# Side-chain requirements of a minibinder against a bacterial response regulatory domain

The target is a bacterial protein containing a response regulatory domain, a fold familiar from two-component signalling. The site considered here spans two of its helices, a strand and a short loop, and mixes hydrophobic with charged side chains. An 86-residue minibinder faces it with two helices of its own.

Target sequence: MSIRILIIEAENRFRKNLYQCLQQKGFTVDKVTPQDDVETIFAKEKIDVVLLGVDGLGMKGLSLIRPLKTISPMTEIIIINDSNHMDLSIEGMDLGAFDDFLIPIDIDSLAKRIREAVMRKKQR

Starting binder sequence: MREREREEEERQQEKELAELEKIRERFKEAMKELKRRLKRLRREPSGSDGPEEARDAAEDLARRRVKLKYYIAILKQRMKEIKREL

In silico complex, binder last:
Amino acid sequence: MSIRILIIEAENRFRKNLYQCLQQKGFTVDKVTPQDDVETIFAKEKIDVVLLGVDGLGMKGLSLIRPLKTISPMTEIIIINDSNHMDLSIEGMDLGAFDDFLIPIDIDSLAKRIREAVMRKKQR
Amino acid sequence: MREREREEEERQQEKELAELEKIRERFKEAMKELKRRLKRLRREPSGSDGPEEARDAAEDLARRRVKLKYYIAILKQRMKEIKREL
């Protein structure tokens, strides 16, 4: 049983690199931009974890958190951010994100937190 | 002409410094809240989910405290660099 991840990230090169790294860790990964229709994906797939890239999006990136939790309450959200907008990490956690990471990402640490997010949800 | 440009740069740097100070205070407040939550969890480990879930929650909160401490250090360093240029 593979953990299913949806990457939402605006920057093309980073999105592709993150996708590749997580696939190599054994996850089932989909990738989209913030402008794509994520509701269609959630209608077809059971997404365990969303990686929400807020780099370069500001508060607009965080605006996805509540709709995503409404559509799929069991889906956990991990925020991917940069050090120039660290206030977005606090805001995202207040909105119900499971955790946050600053770029550059330690892939092993991220993978560990993804697995922990899924493990905690299965207990409930 | 050059004096006006220098004054505008200083205003922008002072604005950035003030914004970073606000963000740092928000992180300090979040740290205090995590400390209170961790203290409560250690006093009442069986209150919500049982001993193993309480231990996992405590480890999670402690991990977050370390992360927030690191974020505060980043903000302090950036503020220090800006102050040196002023």

All structures and binding outcomes described here are computed predictions, not experimental measurements. Every mutation is made in the binder, and each mutant is built from and compared with the incumbent, the best design so far.

## The second helix

The first mutant combines Arg64 to Tyr with Ile74 to Gly, and the predicted result is a large setback. In the incumbent, Arg64 rests against target Met93 and Ile74 against target Met86, whereas the mutant cannot be placed reliably on the target. Tyrosine brings a rigid ring, and glycine removes a side chain while favoring helix poorly. Either could be responsible.

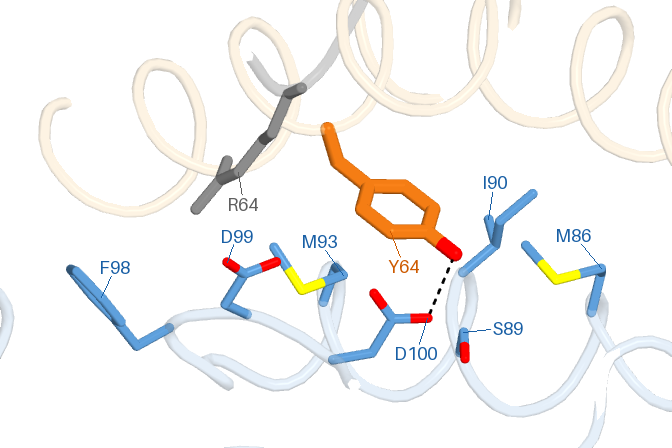
Arg64 to Tyr near target Met93, Ile90 and Asp99, with the old side chain in gray, the new one in orange and target residues in blue. Dashes in these pictures mark polar contacts in a single prediction; the text counts only contacts that most of the models share.

Tyr71 to Trp is expected to weaken binding severely. The tyrosine lies against target Met86, Asp100 and Leu102 and forms a hydrogen bond with Asp100. With tryptophan, no dependable complex emerges, perhaps because the larger ring fits poorly and lacks the hydroxyl.

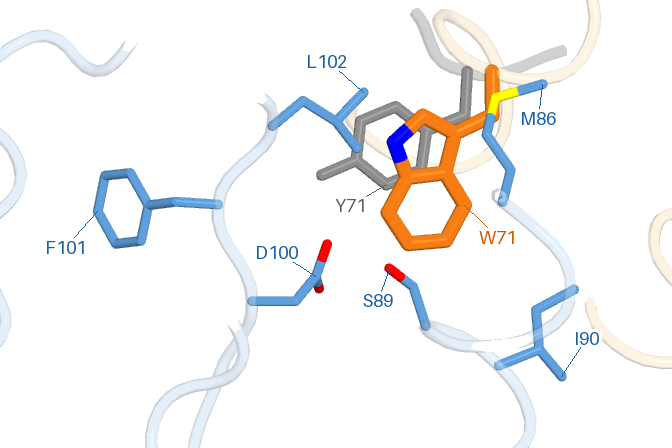
Tyr71 to Trp among target Met86, Asp100 and Leu102.

With Arg64 to Lys, predicted binding falls below the incumbent's. Lysine keeps both the charge and the contact with target Met93, but the surrounding contacts shift. The salt bridges from binder Asp60 to target Arg113 and from binder Arg63 to target Glu116 disappear, while others form, including one from binder Asp56 to target Arg120. Arginine's longer reach may support a better seating of the helix.

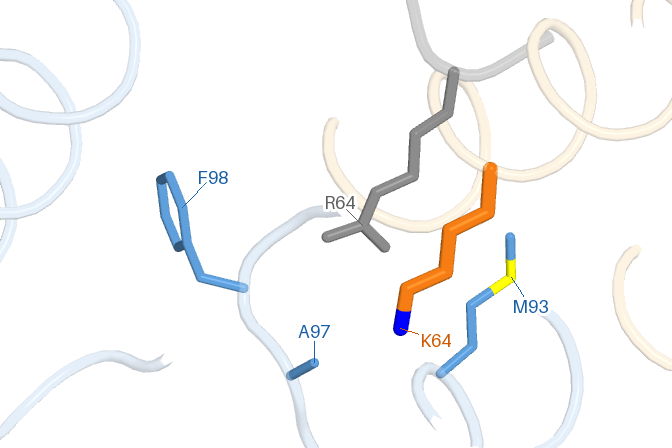
Arg64 to Lys beside target Met93, Ala97 and Phe98.

Following Glu53 to Trp, the modelled complex is about as stable as before. The glutamate only grazes target Gln123, and the tryptophan finds no lasting partner, so its added surface apparently goes unused.

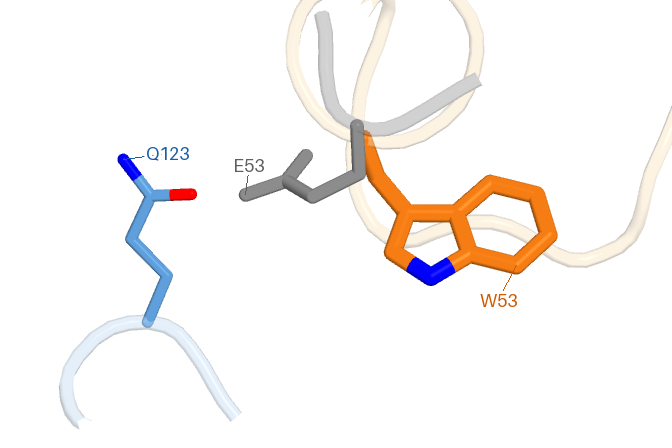
Glu53 to Trp near target Gln123.

Lys67 to Glu amounts to a major predicted setback. The lysine forms a salt bridge with target Asp99 and a hydrogen bond to the backbone of Asp100. The mutant has no reliable binding mode, as might follow from setting a negative charge against two aspartates.

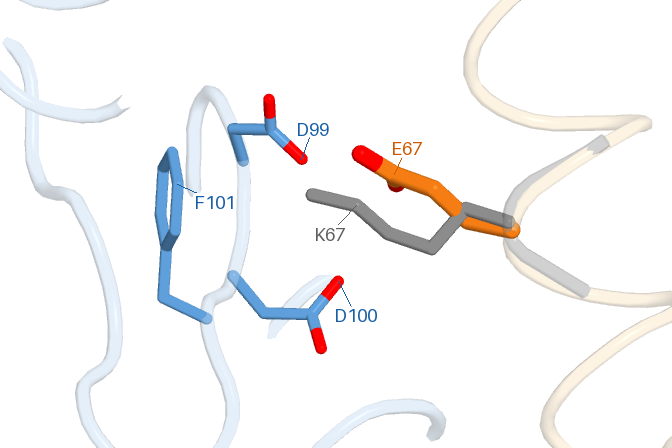
Lys67 to Glu, laid onto the earlier design's pose, beside target Asp99, Asp100 and Phe101.

## The first helix

Phe27 to Tyr is expected to improve binding. The ring still covers target Met86 and Ile90, and the new hydroxyl donates a hydrogen bond to the backbone of Met86. Binder Ile23 also comes to rest against Met86. The likely benefit is a polar anchor added at no cost in hydrophobic packing. This mutant becomes the incumbent.

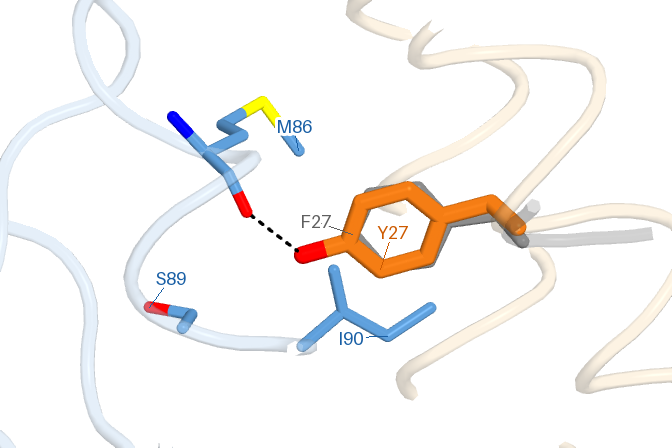
Phe27 to Tyr against target Met86, Ser89 and Ile90.

Ile23 to Thr leaves predicted binding level with the new incumbent. The smaller side chain stays against target Asp87 but loses Met86, while binder Tyr27 adds a hydrogen bond to the backbone of target Ile90. The contact between position 23 and Met86 thus seems dispensable, and Ile23 is kept only because nothing is gained.

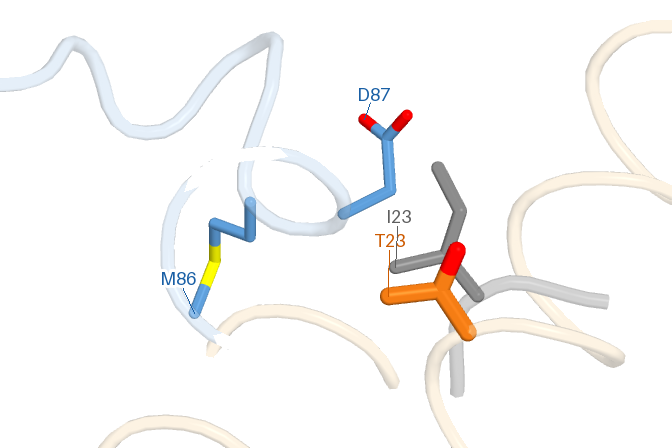
Ile23 to Thr beside target Met86 and Asp87.

After Arg26 to Tyr, the computed complex is much less stable. In the incumbent, the arginine lies along target Ile90 and Glu91 and forms salt bridges with Glu91 and Asp94. Tyrosine preserves only the Ile90 contact, which suggests that this acidic stretch of helix calls for a positive charge.

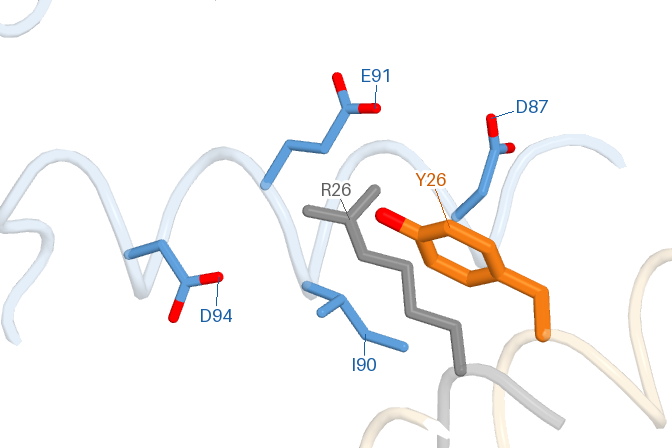
Arg26 to Tyr near target Asp87, Ile90, Glu91 and Asp94.

## Both helices across the site

Ile23 to Thr together with Ile74 to Met is predicted to be a large step backward, with no trustworthy placement on the target. Since Thr23 alone is neutral, suspicion falls on Met74 or on the combination. Ile74 only brushes target Ser83, Met86 and Leu102 in the incumbent, so its contacts do not explain a loss of this size.

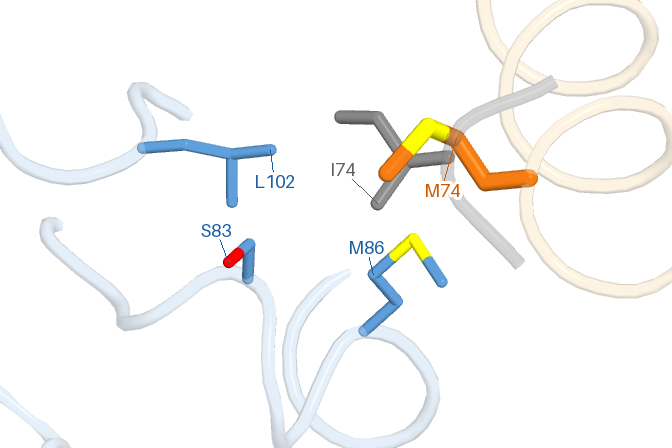
Ile74 to Met near target Ser83, Met86 and Leu102.

Lys15 to Ala with Tyr71 to Gln is expected to weaken binding greatly, and the bound arrangement again becomes uncertain. Lys15 has no persistent target contact. Glutamine at 71 can form hydrogen bonds, but offers no ring to target Met86 and Leu102. It is the likelier cause, although the mutations are not tested separately.

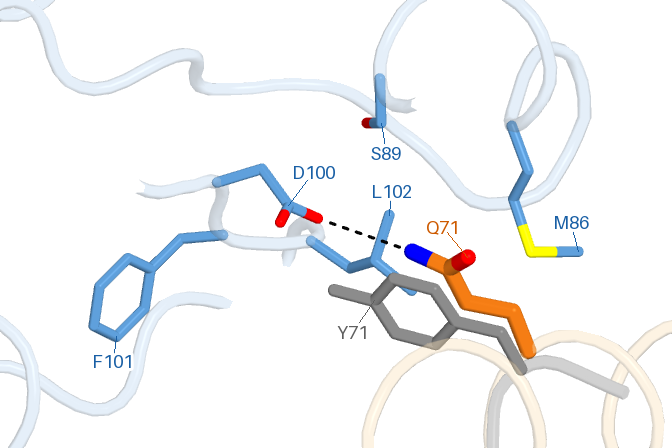
Tyr71 to Gln among target Met86, Asp100 and Leu102.

With Lys67 to Tyr, predicted binding drops far below the incumbent's, and no convincing complex is obtained. A neutral ring cannot replace the salt bridge to target Asp99, and it may also be too bulky for the space beside the strand.

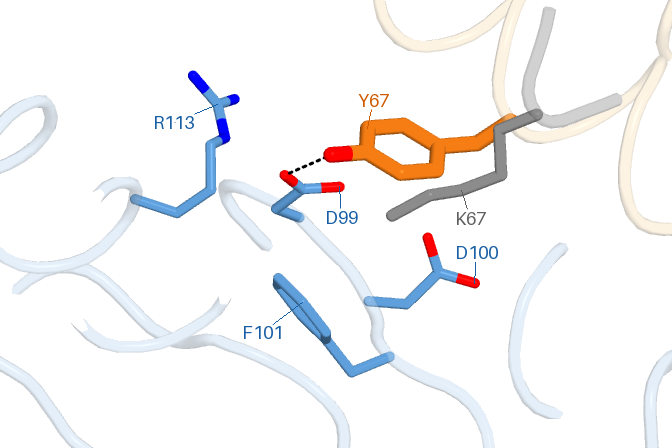
Lys67 to Tyr near target Asp99, Asp100, Phe101 and Arg113.

Following Ala30 to Gly, the modelled complex is far less stable. A faint contact with target Ile90 vanishes, as does the one between binder Ile23 and target Met86. These losses seem too small to account for the outcome. Glycine may instead loosen the helix that presents Arg26 and Tyr27.

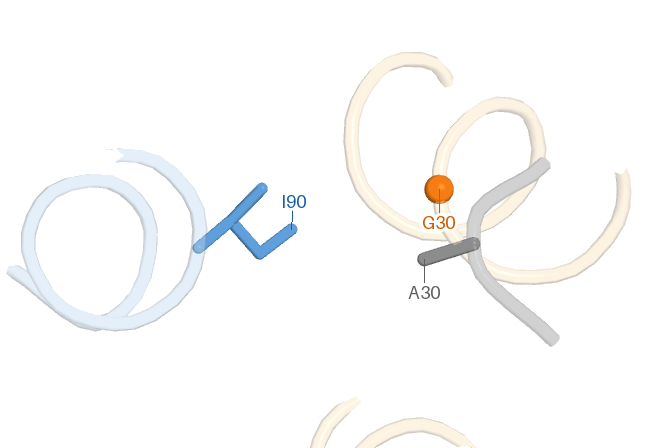
Ala30 to Gly opposite target Ile90.

Glu19 to Leu with Ala57 to Glu is, in prediction, a neutral change. Neither position engages the target steadily, before or after. Nearby, binder Tyr27 and Arg78 gain hydrogen bonds to target Ile90 and Ser83 respectively, and binder Ile23 leaves target Met86, with no net effect.

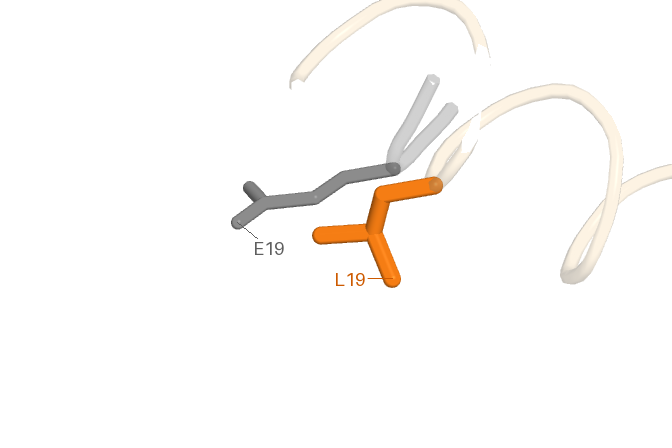
Glu19 to Leu, with no target residue close enough to be drawn.

Ile23 to Val is expected to leave binding essentially as it is. Valine is one carbon smaller yet still reaches target Met86 and Asp87, consistent with the tolerance already seen for threonine.

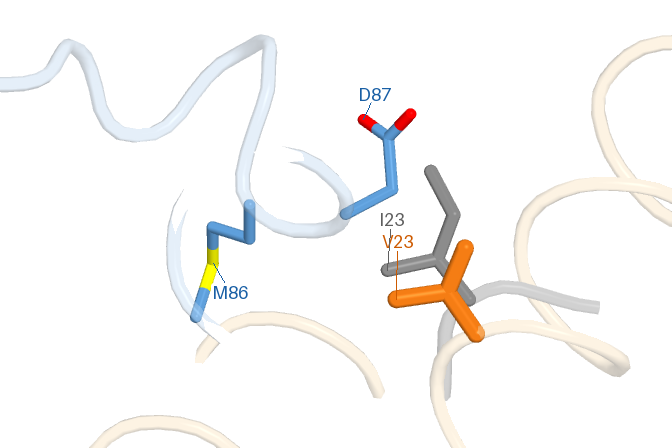
Ile23 to Val beside target Met86 and Asp87.

Lys67 to Arg sends predicted binding sharply down, leaving the binder without a well-defined position. The positive charge is retained, so charge alone is evidently insufficient. Lysine's compact amino group may reach both the side chain of target Asp99 and the backbone of Asp100 in a way that the broad guanidinium group cannot.

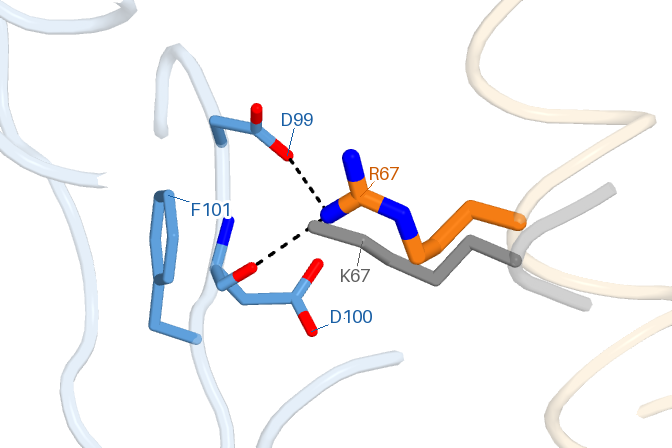
Lys67 to Arg beside target Asp99, Asp100 and Phe101.

After Ile23 to Thr and Ala57 to Glu, computed stability is roughly unchanged. As with Thr23 alone, the contact with target Asp87 remains, that with Met86 goes, and binder Tyr27 bonds to the backbone of target Ile90. Glu57 has no steady partner and appears to contribute little.

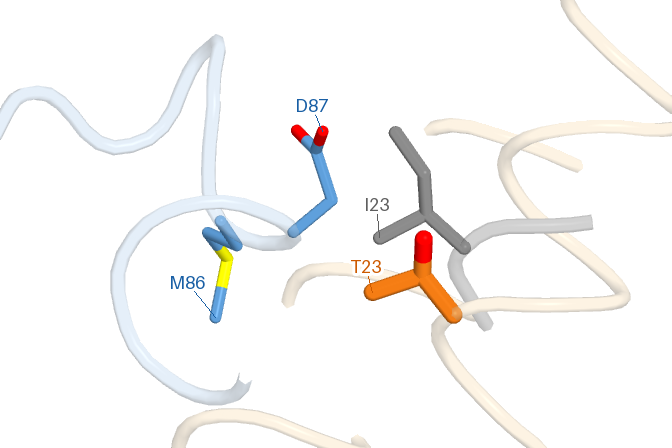
Ile23 to Thr, from the double mutant, beside target Met86 and Asp87.

## The target's strand and its flanks

Arg63 to Tyr with Arg78 to Gln yields a predicted improvement. Arg63 has a salt bridge to target Glu116 but sits near the like charges of Arg113 and Arg120. Tyrosine gives up that bridge, stays against Arg113, and both contacts and hydrogen bonds to target Asp99. Gln78 keeps the hydrogen bond to the backbone of target Ser83 while losing the arginine's contacts with Asn84. Binder Asp60 also settles against target Arg120, and Tyr27 bonds to the backbone of target Ile90.

Relief of charge repulsion and the new bond to Asp99 offer a plausible explanation, but neither mutation is tested alone. Both are carried forward, alongside Tyr27, in the new incumbent.

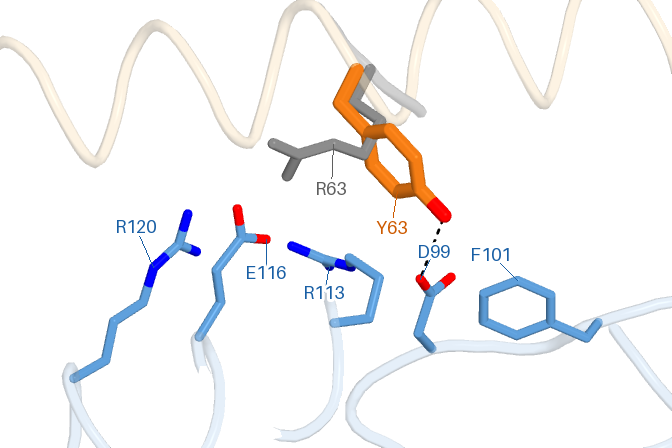
Arg63 to Tyr among target Asp99, Arg113, Glu116 and Arg120.

Ile23 to Thr with Lys67 to Asn is expected to weaken binding drastically, and no reliable complex is found. Threonine is tolerated in the previous incumbent, which points to asparagine. Short and uncharged, it presumably cannot reproduce lysine's hold on target Asp99 and Asp100.

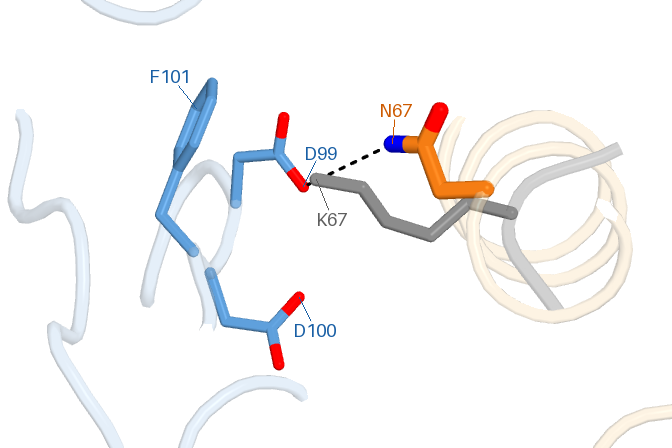
Lys67 to Asn beside target Asp99, Asp100 and Phe101.

With Glu19 to Leu and Glu53 to Arg, predicted binding stays about level. Position 19 remains without a steady target contact, and Arg53 merely skims target Gln123, as the glutamate does. Even a charge reversal appears to matter little at this edge.

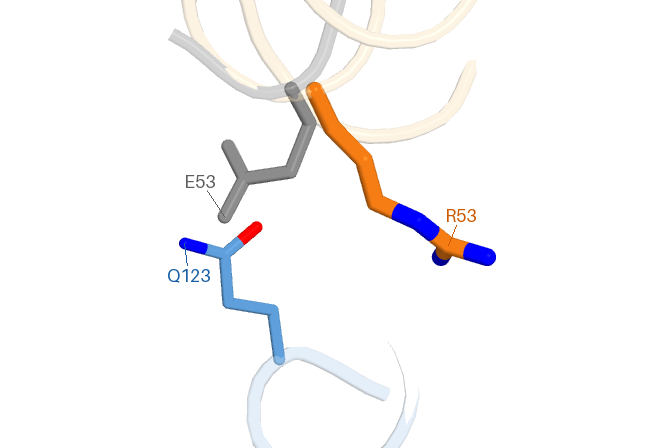
Glu53 to Arg near target Gln123.

## What the target asks of a binder

The best design overall carries Phe27 to Tyr, Arg63 to Tyr and Arg78 to Gln. Its modelled interface is confidently defined, and its predicted binding is far better than that of the starting design.

Final binder sequence: MREREREEEERQQEKELAELEKIRERYKEAMKELKRRLKRLRREPSGSDGPEEARDAAEDLAYRRVKLKYYIAILKQQMKEIKREL

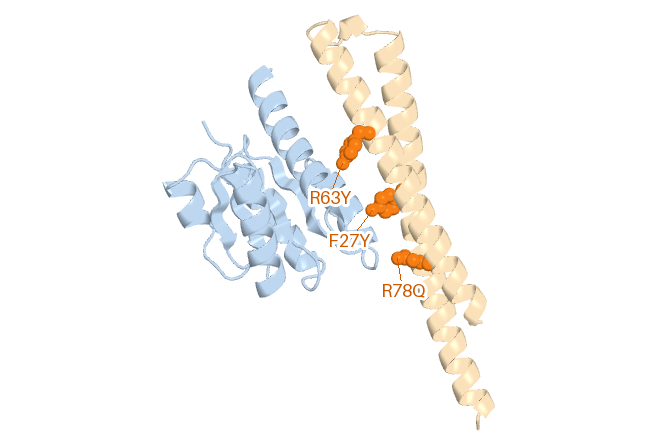
The final complex, with the target in pale blue, the binder in pale orange and the side chains that differ from the start as orange spheres.

The predictions favor a binder that surrounds target Met86 and Ile90 with nonpolar surface anchored by hydrogen bonds. Binder Tyr27 covers both residues and bonds to their backbone, while Tyr71 spans target Met86 and Leu102 and bonds to Asp100. Binder Ile23 and Leu75 complete the packing around Met86.

Around this patch, the predictions favor specific charged partners: lysine at 67 for target Asp99 and the Asp100 backbone, and arginine at 26 for target Glu91 and Asp94. Binder Asp60 pairs with target Arg113 and Arg120, although it is never varied. Arginine is preferred to lysine at 64, and Tyr63 with Gln78 is favored as a pair over the original arginines.

The changes to avoid, on these predictions, are any of the tested replacements for Lys67, even arginine, as well as tryptophan at 71, tyrosine at 26 and glycine at 30. Glutamine at 71 and changes to Ile74 are suspect on the evidence of double mutants. Positions 19, 23, 53 and 57 accept the substitutions tried, but offer no predicted gain.